# A nanobody against an archaeal aldehyde ferredoxin oxidoreductase C-terminal domain-containing protein

One glutamate stands out at this site: it projects from an acidic helix, and the nanobody's CDR3 loop meets it with both backbone and side chains. It belongs to the target, an aldehyde ferredoxin oxidoreductase C-terminal domain-containing protein from Archaea.

Target sequence, possibly a single domain of the protein: MTRDYRDIGSGKVLSINISGNEFLGKITLGLWDKLGFAPKTEEDCKIVGRICRNYLKYQEWQEYSSFKYFQEKCGLEKLSKYDIEWLEEVADFFENAKGIDPDY

Starting nanobody (VHH): QVQLVESGGGVVQPGRSLRLSCAASGFTIEYKSMGWYRQAPGKQRELVASISYDGDETNYADSVKGRFTISRDNSKNTMYLQMNSLKPEDTAVYYCAKPSLYTRGGPTYWGQGTQVTVSS

Here is the predicted structure of the unmutated complex.
Amino acid sequence: MTRDYRDIGSGKVLSINISGNEFLGKITLGLWDKLGFAPKTEEDCKIVGRICRNYLKYQEWQEYSSFKYFQEKCGLEKLSKYDIEWLEEVADFFENAKGIDPDY
Amino acid sequence: QVQLVESGGGVVQPGRSLRLSCAASGFTIEYKSMGWYRQAPGKQRELVASISYDGDETNYADSVKGRFTISRDNSKNTMYLQMNSLKPEDTAVYYCAKPSLYTRGGPTYWGQGTQVTVSS
């Protein structure tokens, strides 16, 4: 089950499947869910995008014990190569979005 | 702020080589898959080569396979395209960009392009 997100600024459309949706809920500590699985405003998009970007940066510091602890407490696994590529594209999309079209 | 700048284009004779560079500034390419596209006059922009964020996977258009090699140097925040055995049909403006794998509507950003002209 894939959901599409249309940026009202660029018209570009990002597709997120069920697994991606669940992952975003976890790394945003529930914010994704509280936003109705779709940030609507530019500000909310940037917040979600920055969280995704920061998670990628923490991956670079895998030897930091606090990051490993965070992954374990959230029930997260180490990101695969494809997860890294996916999450980076998600971060780019939301960091640059002007808002998500509620009617798409 | 976020910028991709291509360089290394020029006018060359068939059979010669060129090396294109794509320097990124304002962001790091470390976690980004990257690609080279080209657009010949009157034609649509097409993907020429792509490279995964870690360099382990590369893909090439059939028309350039065996002649072109894409590479990256994350420490220099730069991607390259080595173009050997150039043919007149390789004449185009070459662009670097991040391919869109999960986003429709094209990449978020492109470089300005560098002209490659292969003529006898």

Numbering is sequential along each chain and follows no antibody scheme. That glutamate is target Glu89, with Glu85, Glu88 and Asp92 as helical neighbours and a strand from Lys12 to Ser15 nearby. All structures and changes in binding here are computed, not measured. Each candidate makes one swap in the best design so far.

## CDR3 along the helix and strand

Introducing Y109G is predicted to lower binding sharply. Binder Tyr109 only grazes target Asp92, yet with glycine the nanobody cannot be placed reliably. So slight a contact does not explain the loss, though the ring may support the loop's shape. Tyrosine stays.

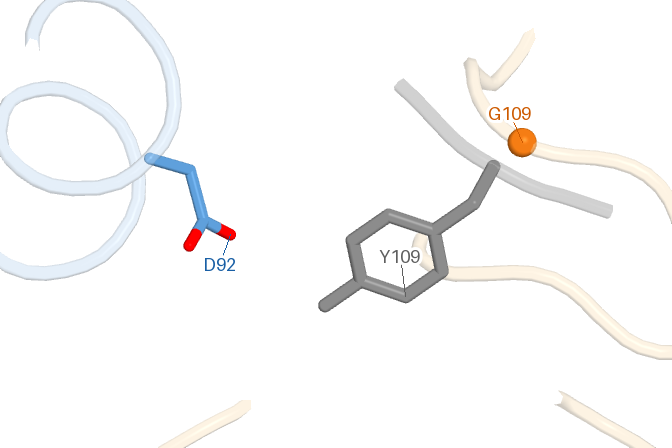
Y109G laid onto the earlier design's pose, with the old side chain gray, the new residue orange and target Asp92 blue. These views use one predicted model apiece and draw its polar contacts as dashes; some don't hold up in repeat predictions, and the text doesn't count them.

P99V seems to help predicted binding. Proline and valine, near the start of CDR3, both merely brush target Glu89, so the contacts offer no explanation. Releasing proline's backbone constraint might let the loop settle better. Val99 is carried forward.

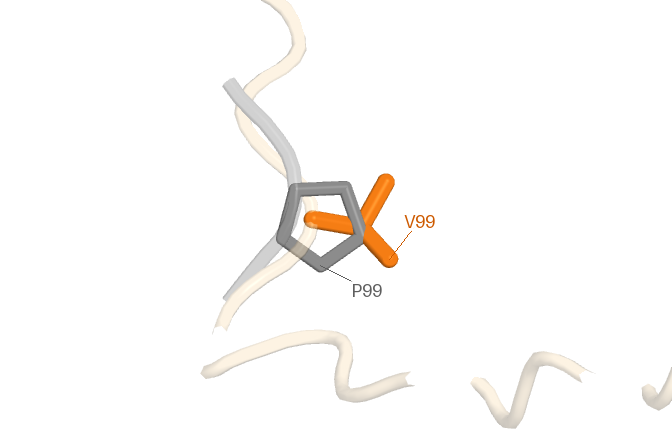
P99V, with no target residue close enough to be drawn.

R104Y against the best design so far: the predicted advantage goes to the existing design. Binder Arg104 forms a salt bridge with target Asp4 and a hydrogen bond to Ser15. Tyrosine preserves the backbone pairing and packing with target Val13 but loses those polar links, which probably accounts for the drop. Arginine stays.

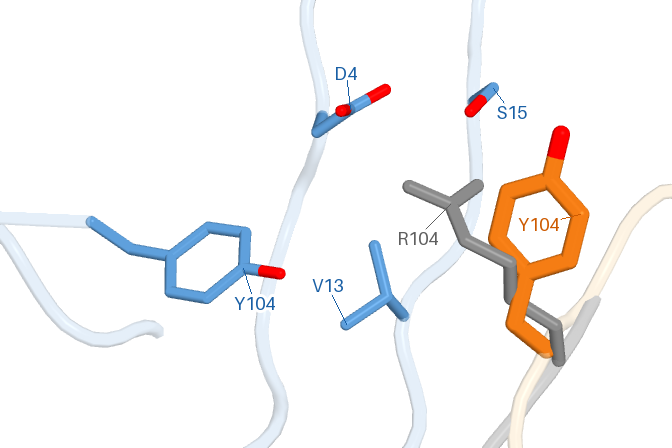
R104Y beside target Asp4, Val13, Ser15 and the target's own Tyr104.

## The helix's glutamates

Introducing K98R is expected to weaken binding greatly. Binder Lys98, at the base of CDR3, forms salt bridges with target Glu88 and Glu89, whereas the arginine candidate yields no trustworthy complex. The charge is unchanged, so the bulkier, flat guanidinium group may fit this spot poorly. Lysine is retained.

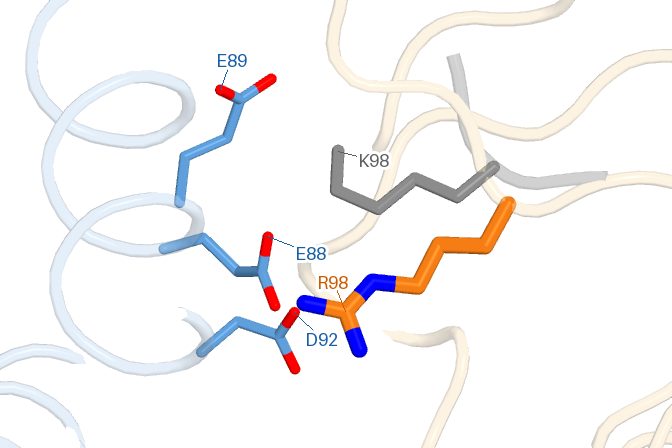
K98R laid onto the earlier design's pose, with target Glu88, Glu89 and Asp92.

S33R appears to improve binding in the model. In CDR1, serine's hydrogen bond to target Glu85 gives way to a salt bridge and packing, and binder Tyr53 gains a backbone hydrogen bond to the same glutamate. A long, positive side chain plausibly suits this acid better. Arg33 joins Val99 in the best design so far.

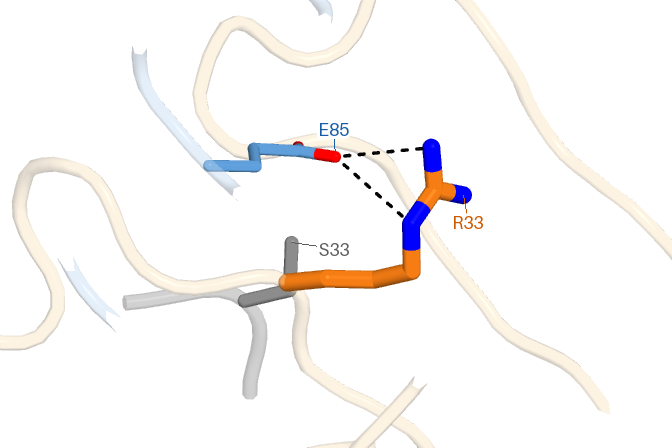
S33R beside target Glu85.

## The CDR3 tip and neighbouring CDR2

Between R104I and the best design so far, the prediction favors the latter. Isoleucine keeps the backbone pairing with target Val13, but gives up packing there and the links to Asp4 and Ser15. A new backbone hydrogen bond from binder Gly106 to target Lys12 apparently cannot compensate, and the swap is dropped.

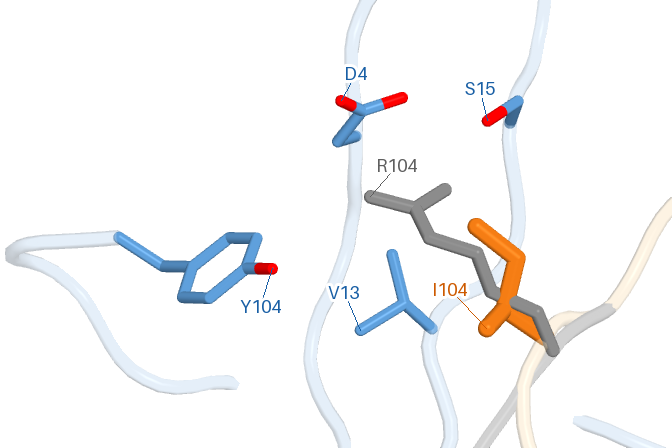
R104I with target Asp4, Val13, Ser15 and Tyr104.

Introducing R104L is predicted to lower binding. Leucine loses and gains the same contacts as isoleucine, so the position of the branch is unlikely to be the issue. Together with tyrosine, these results suggest that the site rewards arginine's charge and polar reach. Binder Arg104 remains.

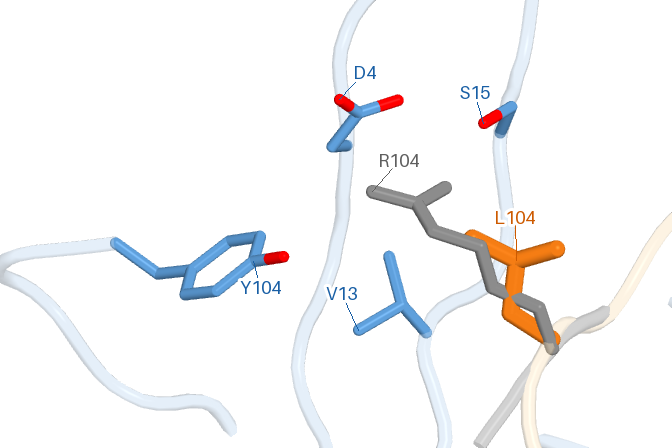
R104L with target Asp4, Val13, Ser15 and Tyr104.

T103G seems to hurt computed binding badly. Binder Thr103 nestles against target Lys12 and Phe93 while hydrogen bonding to Glu89 through both backbone and side chain. Glycine only skims target Val13, Leu14 and Glu89, although binder Ser100 picks up a hydrogen bond to that glutamate. Threonine, which stays, probably serves to engage strand and helix at once.

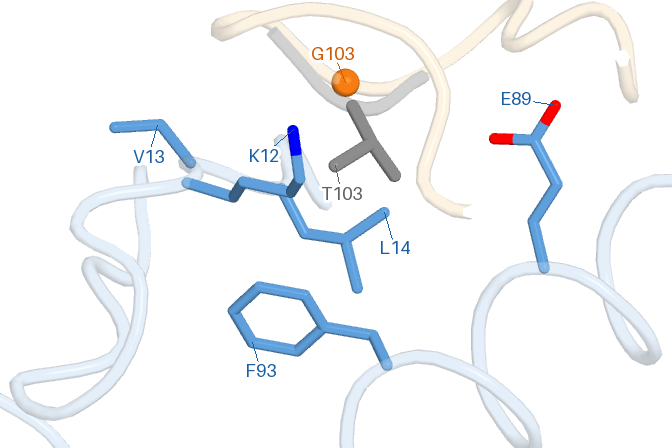
T103G among target Lys12, Val13, Leu14, Glu89 and Phe93.

Y102F against the best design so far is a predicted tie. The ring still lies against target Trp86 and Glu89 and now meets Tyr82, while the backbone bond to Glu89 survives. Pairing with target Ser15 disappears, as does binder Tyr31's packing against target Glu60, but binder Gly105 and Gly106 gain backbone bonds to target Lys12. The hydroxyl looks dispensable, though without a gain Tyr102 is kept.

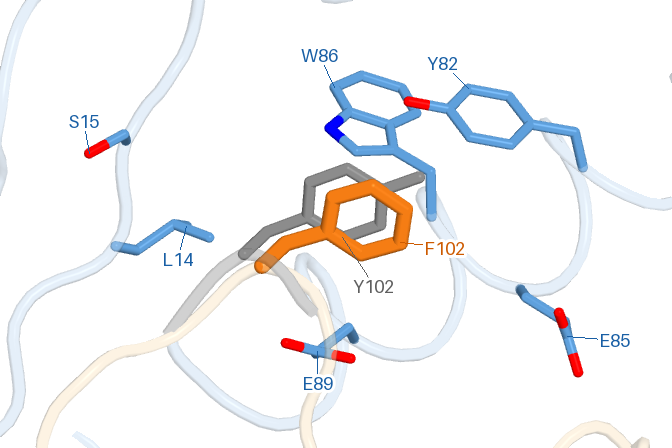
Y102F with target Leu14, Ser15, Tyr82, Glu85, Trp86 and Glu89.

Introducing Y53I is expected to reduce binding. In CDR2, Tyr53 spreads across target Lys81, Ile84 and Glu85. Isoleucine still touches Ile84 and Glu85 but loses Lys81 and the backbone hydrogen bond to Glu85. The broad ring likely covers this helix surface better, and it is retained.

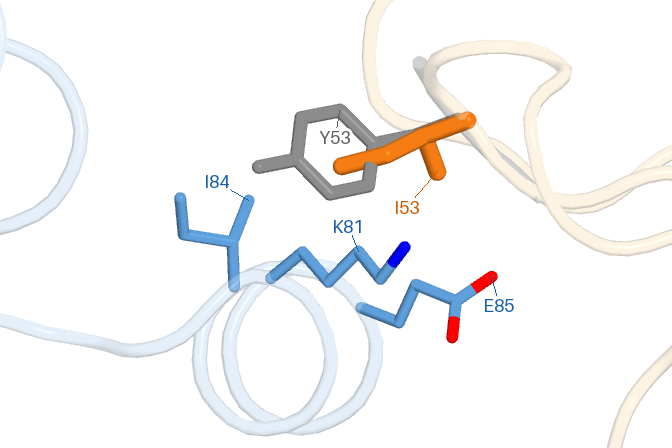
Y53I against target Lys81, Ile84 and Glu85.

T103D looks very damaging to modelled binding. Back in CDR3, aspartate gains a salt bridge with target Lys12 but loses the Phe93 packing and the Glu89 hydrogen bonds. Binder Tyr102 also loses its pairing with target Ser15. Like glycine, aspartate lacks threonine's hydroxyl and methyl, and its charge may repel Glu89 as well. The swap is discarded.

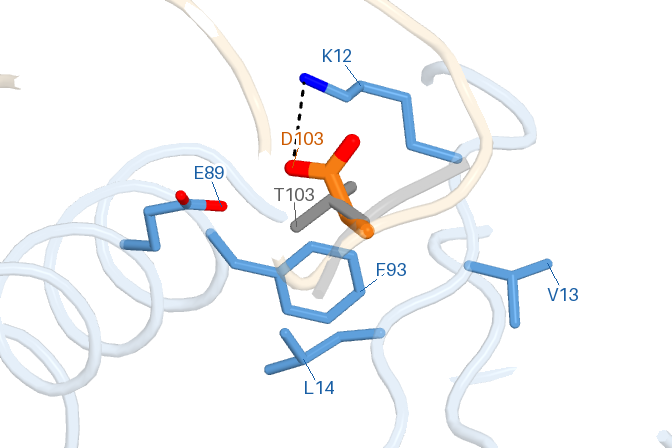
T103D among target Lys12, Val13, Leu14, Glu89 and Phe93.

G105L and the best design so far come out level in predicted binding. Binder Gly105 hardly meets target Lys12, whereas leucine rests on Val13, and binder Thr103 shifts its packing from target Lys12 to Leu14. The added hydrophobic contact brings no evident net benefit, so glycine stays.

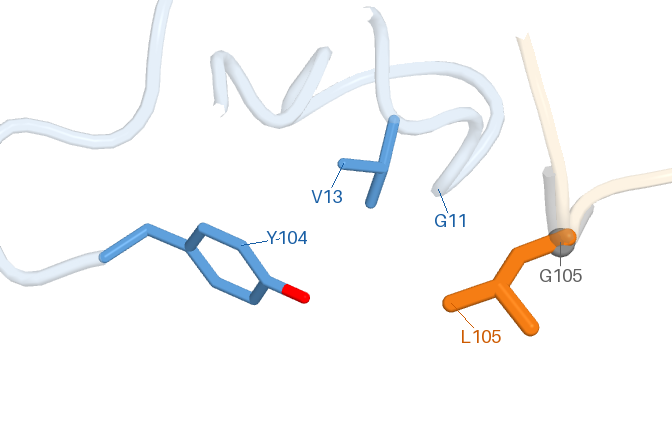
G105L near target Gly11, Val13 and Tyr104.

## The acidic face and nearby Lys12

Introducing S100Y is predicted to raise binding. Serine at this CDR3 position scarcely reaches target Glu89, while tyrosine lies against it and hydrogen bonds to Lys12 and Asp92. Binder Lys98 also settles against target Asp92, and binder Gly106 and Thr108 engage target Lys12. The larger side chain seems to fill space between helix and strand. Tyr100 is carried forward with Val99 and Arg33.

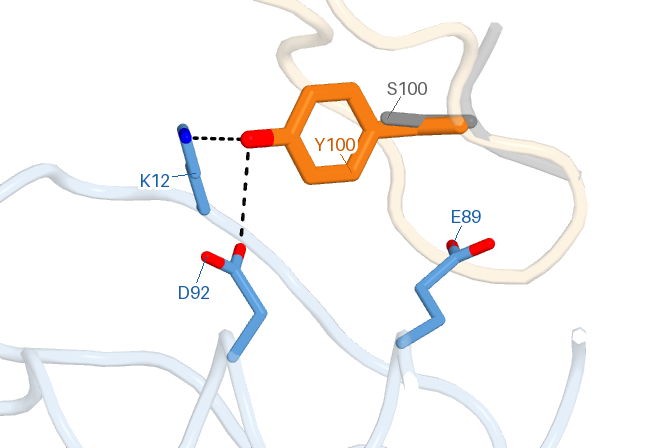
S100Y with target Lys12, Glu89 and Asp92.

R33A seems to hurt predicted binding. Alanine in CDR1 gives up the salt bridge and packing with target Glu85. Elsewhere, binder Glu57 gains contact with target Tyr82 and binder Lys98 bridges to target Glu89, while binder Asp54 loses packing against target Lys81. With both serine and alanine behind arginine, length and positive charge probably matter here. Arg33 stays.

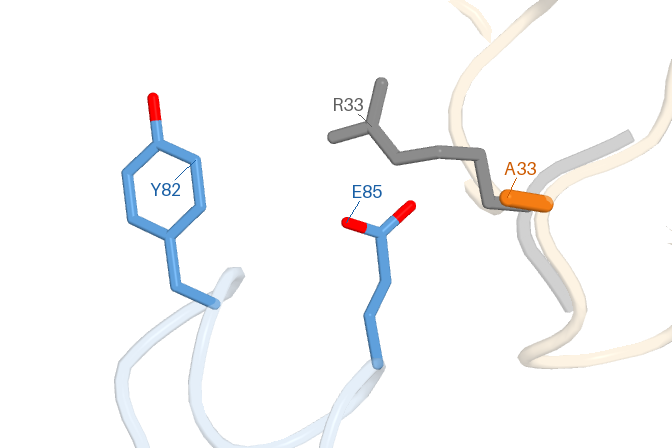
R33A beside target Tyr82 and Glu85.

Y100E against the best design so far gives a computed tie. Glutamate still rests on target Glu89 and forms a salt bridge with Lys12, but sits near the like-charged Asp92. Among other shifts, binder Lys98 trades packing for a salt bridge with that aspartate. Reaching Lys12 while covering Glu89 may be the useful feature that glutamate and tyrosine share. Tyr100 is kept.

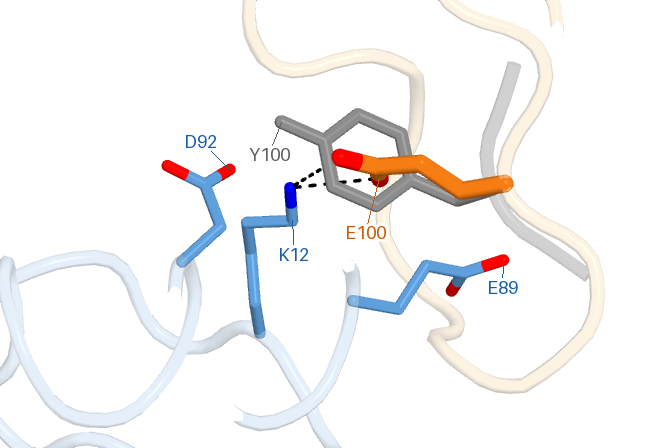
Y100E with target Lys12, Glu89 and Asp92.

## The CDR1 and CDR2 flanks

Introducing Y31L is expected to leave binding about the same. In CDR1, Tyr31 touches target Leu56, Glu60, Ile84 and Glu88 and hydrogen bonds to Glu60. Leucine keeps only the packing with Leu56 and Glu88, suggesting that the rest adds little. The swap is not adopted.

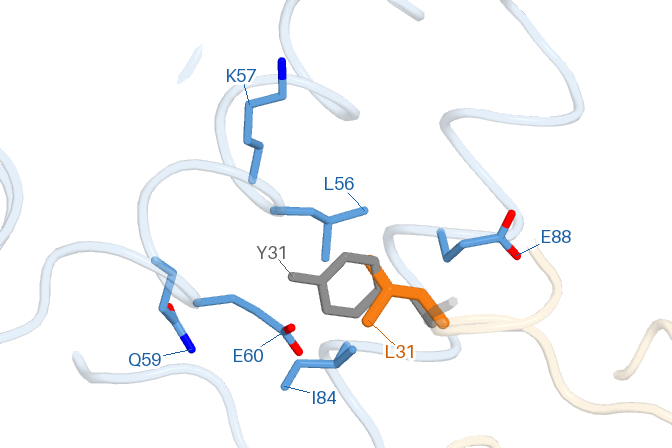
Y31L with target Leu56, Lys57, Gln59, Glu60, Ile84 and Glu88.

D56Y seems not to matter for predicted binding. The salt bridge from CDR2's Asp56 to target Lys81 shrinks to a glancing contact, and binder Asp54 stops packing against that lysine. New links from binder Glu57 to target Tyr82, and a salt bridge from binder Lys98 to target Asp92, may offset this. Asp56 remains.

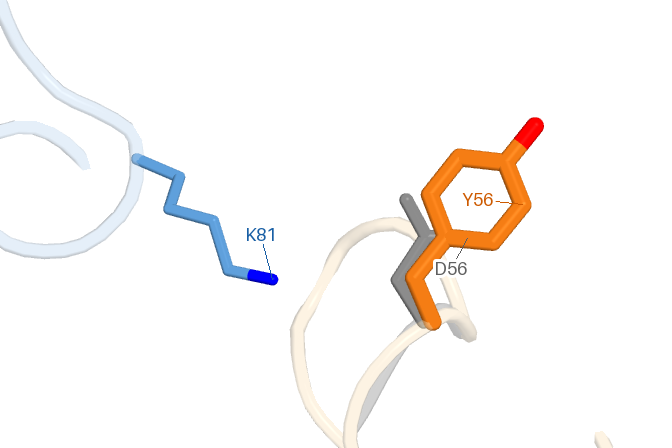
D56Y beside target Lys81.

## The whole interface

The best design overall carries S33R+P99V+S100Y and is predicted to bind far better than the start, with a confidently modelled interface.

Final sequence: QVQLVESGGGVVQPGRSLRLSCAASGFTIEYKRMGWYRQAPGKQRELVASISYDGDETNYADSVKGRFTISRDNSKNTMYLQMNSLKPEDTAVYYCAKVYLYTRGGPTYWGQGTQVTVSS

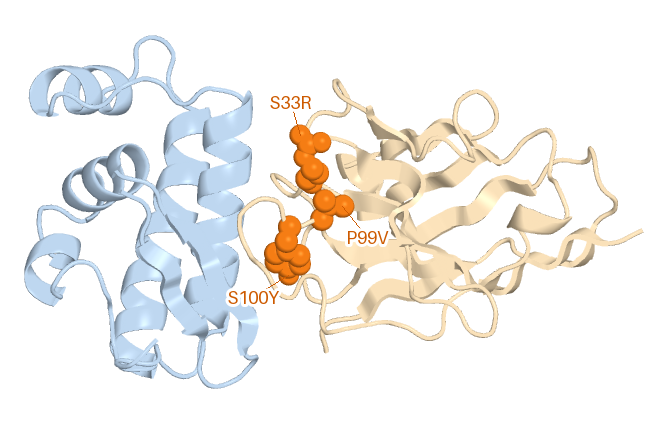
The final complex, with the target pale blue, the binder pale orange and the side chains that differ from the start as orange spheres.

The predictions favor a binder whose CDR3 engages helix and strand together. Its backbone at positions 101 to 103 hydrogen bonds to target Glu89, with threonine at 103 adding a hydroxyl and compact packing. Position 102 accepts either tyrosine or phenylalanine against target Trp86, and position 100 prefers a side chain that reaches target Lys12, such as tyrosine or glutamate.

Around this core, the predictions favor specific positive residues: lysine at 98 by target Glu88, arginine at 33 for Glu85 and arginine at 104 for Asp4. They also prefer tyrosine at binder position 53 across the helix and, for reasons the contacts leave unclear, valine at 99 and tyrosine at 109. Positions 31, 56 and 105 tolerate the swaps tried.

The choices to avoid, on these predictions, are glycine at 103 or 109, aspartate at 103 and arginine at 98. Uncharged replacements at 104, short side chains at 33 and isoleucine at 53 carry smaller but clear predicted costs.